Side-chain changes in a minibinder against a GNAT family acetyltransferase

The target was a GNAT family acetyltransferase from Robinsoniella, possibly a single domain of the protein.

Target sequence: MIDKKDIVNLNFLKKEACTGSYQGMRYKIELVGKVLIVSIWAGPYCSDVTPDEKKQFKEFEASDQSLDQVVDWLNEEYKNQEETWKQVTY

The starting design was a helical minibinder of 94 residues: SLMLKRKVEALKRRLDEVTSKESSPQEHKDLFAQAKEVGEAARREGAPKYVMNAFDDADEAAGVAAENGEPPDLLKKLAEAVGRFIRAAQLALQ

Predicted starting complex, target first:
């Protein structure tokens, strides 16, 4: 599972996006204004190389509580689409 | 650790030098080589995943640039990825 300690805090996100991966599921968390925009896609390629139509997006109002919700959503989508992520080759 | 913090600080100074001008492909390769040494040190010290993820992104950007003949736009993306790695490492060292 993805853990909250694997994710940066809101102050970091004010300056830089956070990216990562978990067993074939890649993700990006970015803060645009007061909105956290979270995207997921099947690896192996980074966000810039992956077309938006291959991504899922979810938005959260930015708060420390929202980062907990982001982690929960990432783990839910991992479980919901586990076969998609397991088929990623690196 | 104090040693890793000093390595991150040195890497930051190198990044600033490389991004302050139109640096050569070789200067970008040297920048990433230094970033790789810092990333390996961070891994040995058990850095948080967000640090290692940022390092992996920089490693990927270096590979993409090399695969495509090191055009200026991909070298810029490499430098930006190194910047994100440095910031993640600084956060972990606070």
């Amino acid at each position: 599972m993805i853990d909250k300690k694997d994710i940066v805090n809101l102050n970091f996100l004010k300056k830089e996006a956070c990216t990562g991966s978990y067993q074939g599921m890649r993700y990006k968390i970015e803060l645009v204004g007061k909105v956290l925009i979270v995207s997921i896609w099947a690896g192996p390629y980074c966000s810039d190389v992956t077309p938006d139509e291959k991504k899922q997006f979810k938005e959260f109002e930015a708060s420390d509580q929202s980062l907990d919700q982001v982690v929960d959503w990432l783990n839910e989508e991992y479980k919901n689409q586990e076969e998609t992520w397991k088929q990623v080759t690196y | 650790s104090l040693m890793l913090k000093r390595k991150v600080e040195a890497l930051k100074r190198r990044l600033d030098e490389v991004t302050s001008k139109e640096s050569s492909p070789q200067e970008h390769k040297d920048l990433f080589a230094q970033a790789k040494e810092v990333g390996e040190a961070a891994r040995r010290e058990g850095a948080p995943k967000y640090v290692m993820n940022a390092f992996d992104d920089a490693d990927e950007a270096a590979g993409v640039a090399a695969e495509n003949g090191e055009p200026p736009d991909l070298l810029k993306k490499l430098a930006e990825a190194v910047g994100r790695f440095i910031r993640a490492a600084q956060l972990a060292l606070q």

The site on the target included a hydrophobic patch at V8 and F12, strand residues T19, G20 and R26, and a loop around C46, with acidic side chains at D6, E16 and D48. The binder faced it with helix 3 (K49, Y50, N53, D57, E60) and helix 4 (K77, R84, R87, A88, L91).

All structures and effects on binding were computed with a model rather than measured. Each candidate was made from the best design so far, called the incumbent, and compared with it.

1. R84K/R87Y, both in helix 4, ranked worse than the starting design. R84 had rested against target E16, while R87 had formed a salt bridge with E16 and touched target F12 and K15. Tyrosine cannot supply that charge pairing, a possible cause, but the candidate could not be placed reliably on the target and neither mutation was isolated.

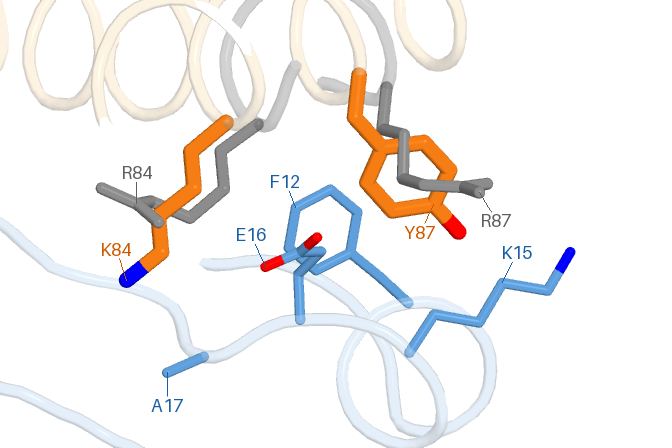
R84K/R87Y beside target F12, K15 and E16, with old side chains in gray, new ones in orange and target residues in blue. The close-ups each come from a single predicted structure, whose polar contacts are dashed; the text goes by what most predictions agree on, which may be fewer bonds.

2. Y50W/L91Y was predicted to be tolerated, ranking about level with the incumbent, and was not kept. In helix 3, tryptophan covered target D6 and V8 as tyrosine had. In helix 4, Y91 stayed against target F12 and traded contact with V8 for a hydrogen bond to N9. Binder N53 gained a hydrogen bond to the target T19 backbone while R87 left target F12, so gains and losses may have cancelled.

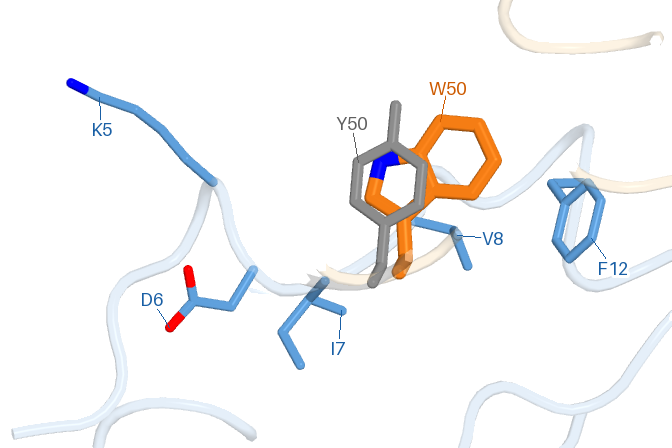
Y50W with target D6, V8 and F12.

3. With A88Y, the modelled interface deteriorated. This helix 4 alanine had sat directly against target F12, where a bulky, rigid ring may not have fitted. No dependable bound arrangement emerged to confirm this.

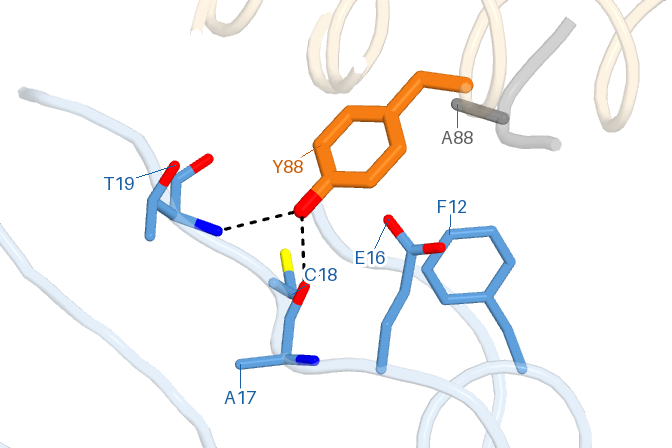
A88Y near target F12, E16 and C18.

4. E60V/A88M ranked about the same, and the incumbent stayed. E60 had made a salt bridge with target R26 and a hydrogen bond to the C46 backbone, whereas valine only grazed target P44 and Y45. The flexible M88 reached beyond target F12 to V8 and C18, and binder V64 met target Y45. Added hydrophobic contact may have offset the lost polar bonds.

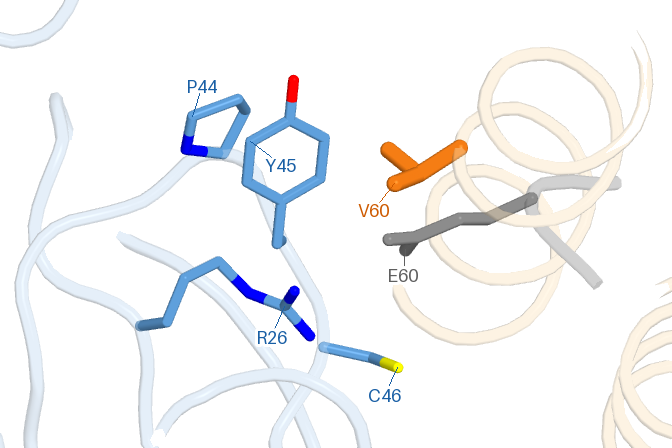
E60V with target R26, P44, Y45 and C46.

5. E60Y/L91M was expected to hurt. It removed the carboxylate that had engaged target R26 and C46, along with the leucine lying on target V8 and F12. The resulting complex was too uncertain to show what either replacement did.

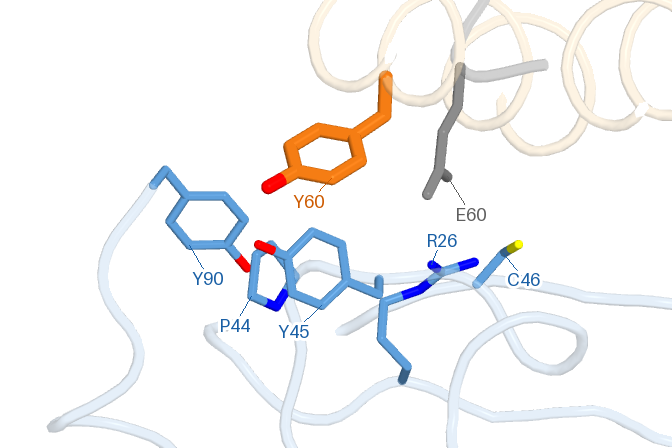
E60Y beside target R26, Y45 and C46.

6. K49H, in helix 3, was predicted to be damaging. The lysine had lain against target D6. Histidine is shorter and mostly uncharged, so it probably suited this acidic neighbour less well, although its own contacts could not be established.

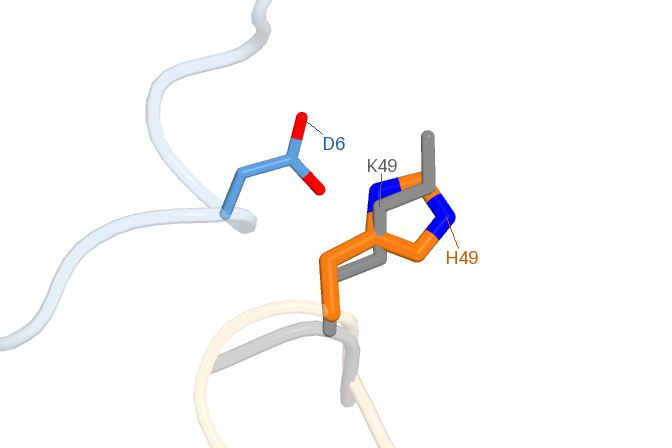
K49H next to target D6.

7. Y50F/E60Q ranked worse and gave no trustworthy placement. Y50, which had touched target D6 and V8, lost its hydroxyl, and E60 lost the charge that had paired with target R26. Either of these chemically modest changes could have been responsible.

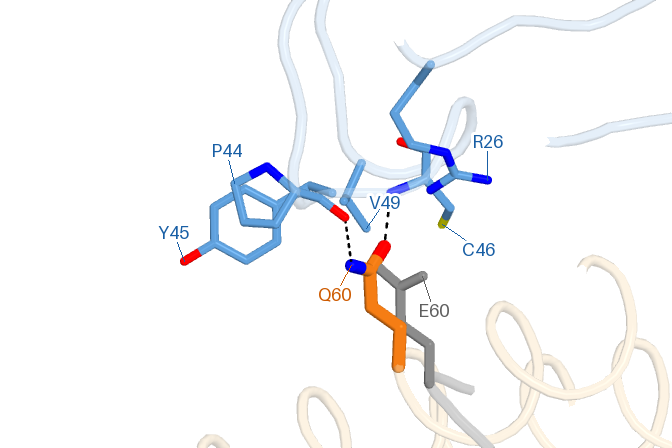
E60Q with target R26, P44, Y45 and C46.

8. The modelled interface deteriorated with E60A/R87I. Nonpolar side chains replaced the salt-bridge partners of target R26 and E16, and the model no longer settled on a clear complex. Giving up polar contacts on both helices was a plausible cause.

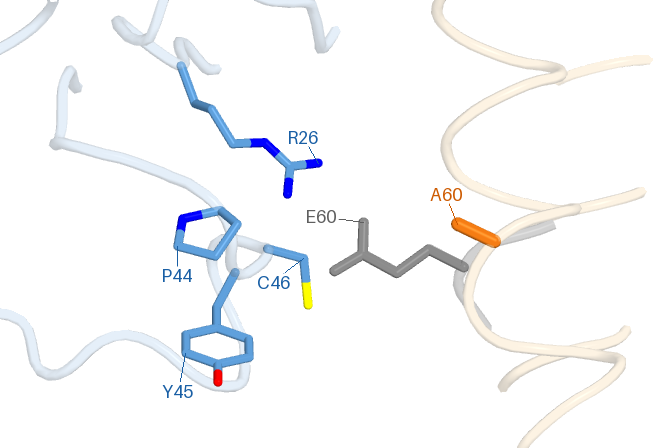
E60A, laid onto the earlier design's pose, near target R26 and C46.

9. K49R/K77R was expected to hurt. K49 had contacted target D6, and K77 had formed a salt bridge with target D48. Arginine preserved the positive charges, suggesting that size or geometry mattered at one or both positions, but the predicted placement was too doubtful to tell.

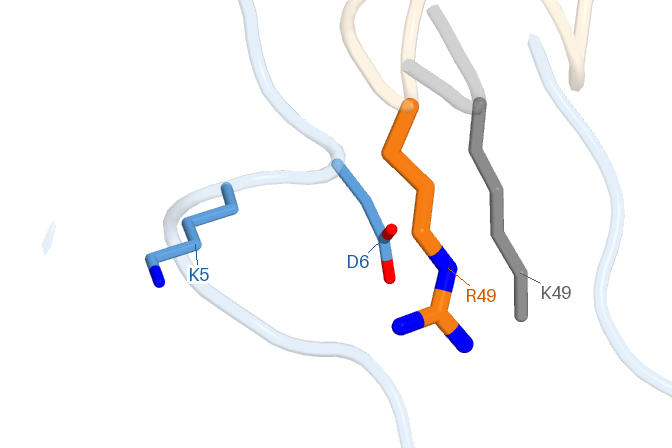
K49R beside target K5 and D6.

10. A61V ranked far better and became the incumbent. The helix 3 alanine had made no steady target contact, whereas valine reached target D48 and V49, apparently filling a gap beside that loop. The binder also shifted: Y50 moved from target D6 to F12, and N53 hydrogen-bonded to the target T19 backbone. The gain came despite K77 losing its salt bridge to target D48 and R87 leaving target F12.

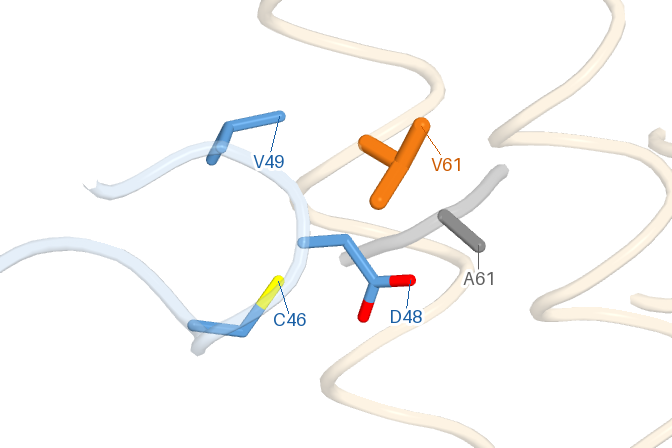
A61V with target C46, D48 and V49.

11. D57V/A88S was predicted to be severely damaging, and no reliable complex resulted. D57 had hydrogen-bonded to target T19, paired with R26 and touched C46. Valine could reproduce none of that polar bonding, while serine put a polar group where A88 had met target F12.

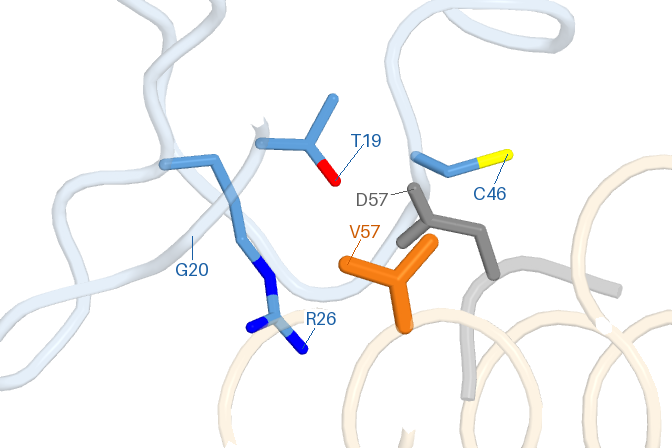
D57V near target T19, G20, R26 and C46.

12. D57M alone ranked far worse, leaving the binder's placement unresolved. Because A88 was intact, this candidate isolated position 57. The likely explanation was that target T19 and R26 favored a short, charged hydrogen-bond acceptor, a role methionine could not fill.

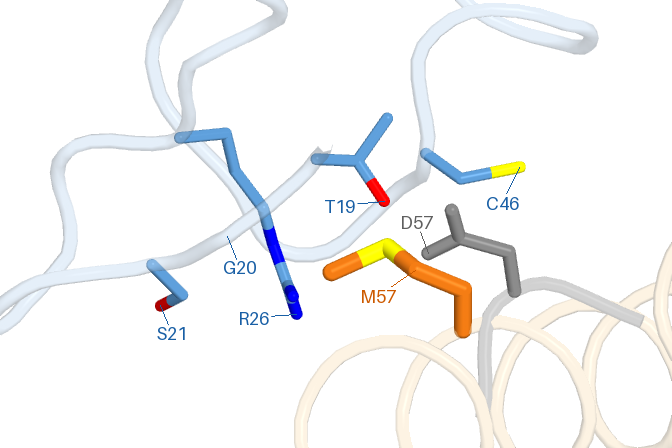
D57M with target T19, R26 and C46.

13. With R87W, the modelled interface deteriorated sharply. In the incumbent, R87 had rested on target E16. Tryptophan contacted target F12, K15 and E16 and hydrogen-bonded to the F12 backbone, while binder Y50 lost target F12 and L91 lost target K15. Those losses or the missing positive charge may have mattered, but the contacts did not clearly explain so large a drop.

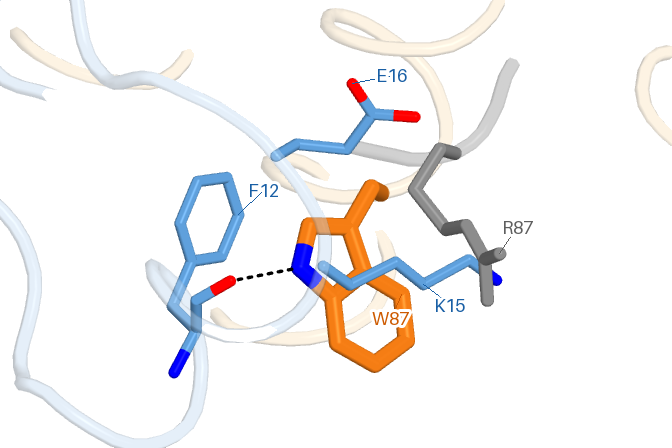
R87W beside target F12, K15 and E16.

14. D57L/R87Q was expected to hurt greatly. Leucine resembles aspartate in shape but cannot form its bonds to target T19 and R26, and glutamine removed the charge beside target E16. The new contacts were uncertain, though the outcome matched the other hydrophobic replacements of D57.

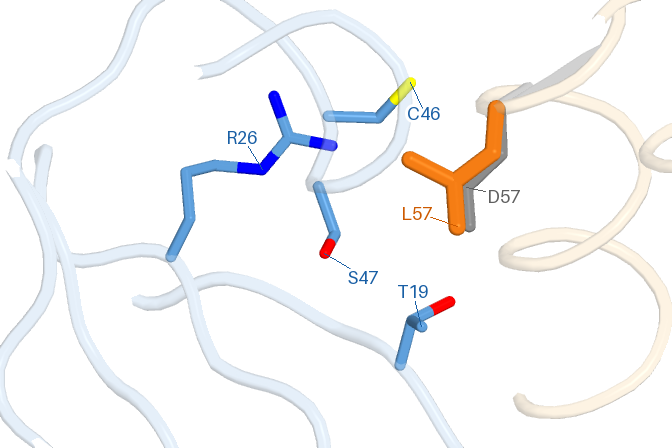
D57L, laid onto the earlier design's pose, near target T19, R26 and C46.

15. Y50W/L91Y, now combined with A61V, was predicted to be advantageous and was carried forward. W50 kept target V8 but gave up F12. Y91 kept target F12, left K15 and hydrogen-bonded to N9, which leucine's side chain cannot do. Binder R87 also regained its salt bridge with target E16. The same pair had been neutral in candidate 2, so its value seemed to depend on the shift that accompanied A61V.

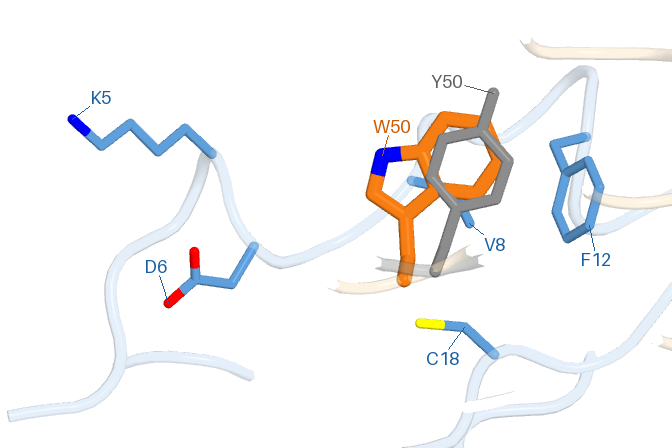
Y50W with target D6, V8, F12 and C18.

16. W50L/V64I, both in helix 3, ranked far worse than the new incumbent. L50 still touched target V8 and added C18, and I64 met target Y45 and V49 as valine had. However, binder N53 no longer lay against target T19, nor V61 against target D48. Altered bulk may have unsettled the helix, though these small contact changes explained the result only partly.

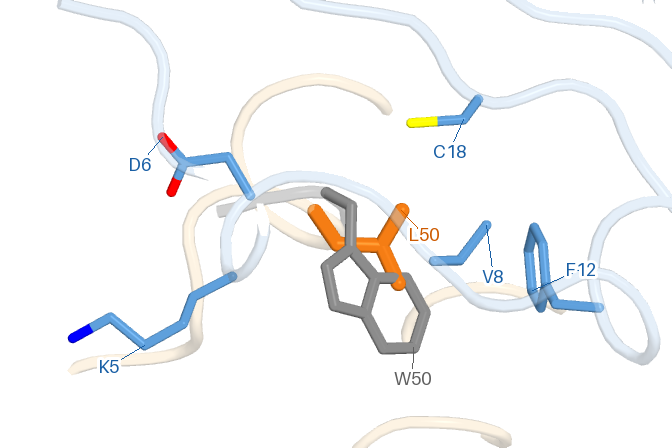
W50L near target V8, F12 and C18.

17. With R43K/E60N, the modelled interface improved greatly, and this candidate became the incumbent. Position 43, in helix 2, had no persistent target contact before or after. N60 gave up the salt bridge with target R26 but hydrogen-bonded to the backbone of P44 as well as C46, and lay against Y45 and C46. A short amide that both donates and accepts hydrogen bonds plausibly suited this loop better than glutamate or the longer glutamine. E60N was thus the likelier contributor, although it was not tested alone.

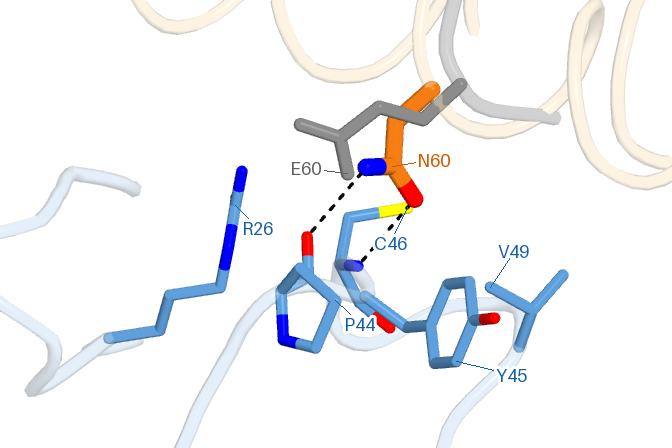
E60N with target R26, P44, Y45 and C46.

The best design overall was candidate 17, which carried R43K/Y50W/E60N/A61V/L91Y. It ranked far better than the start, and its interface was predicted with confidence.

Its sequence: SLMLKRKVEALKRRLDEVTSKESSPQEHKDLFAQAKEVGEAAKREGAPKWVMNAFDDADNVAGVAAENGEPPDLLKKLAEAVGRFIRAAQYALQ

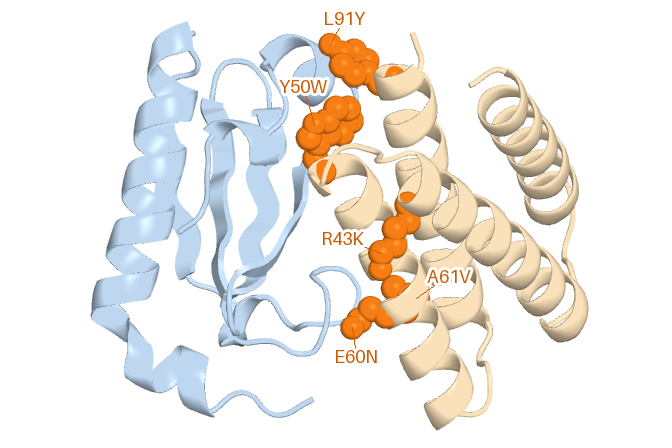
The whole final complex, with the target in pale blue, the binder in pale orange and side chains that differ from the start as orange spheres.

Along helix 3, the predictions favored short polar side chains next to compact hydrophobic ones. Aspartate at 57 engaged target T19 and R26, with N53 bonding to the T19 backbone, and asparagine at 60 matched the backbone of target P44 and C46. Valines at 61 and 64 covered target Y45, D48 and V49, and A61V was the only gain traced to a single mutation.

At the target's V8 and F12 patch, the predictions favored tryptophan at 50 together with tyrosine at 91, whose hydroxyl could reach target N9, once V61 was present. Alanine sufficed at 88, and methionine was tolerated there alongside E60V. Basic residues completed the final interface, with K49 facing target D6, K77 and R84 engaging target D48, and R87 paired with target E16.

The predictions argued most clearly against a hydrophobic residue at 57, tryptophan at 87, tyrosine at 88 and histidine at 49. Every candidate that replaced R87 ranked worse, as did the mild-looking pairs K49R/K77R and Y50F/E60Q, and W50L/V64I ranked far worse. Neither similar chemistry nor extra contact was enough to ensure a better modelled interface.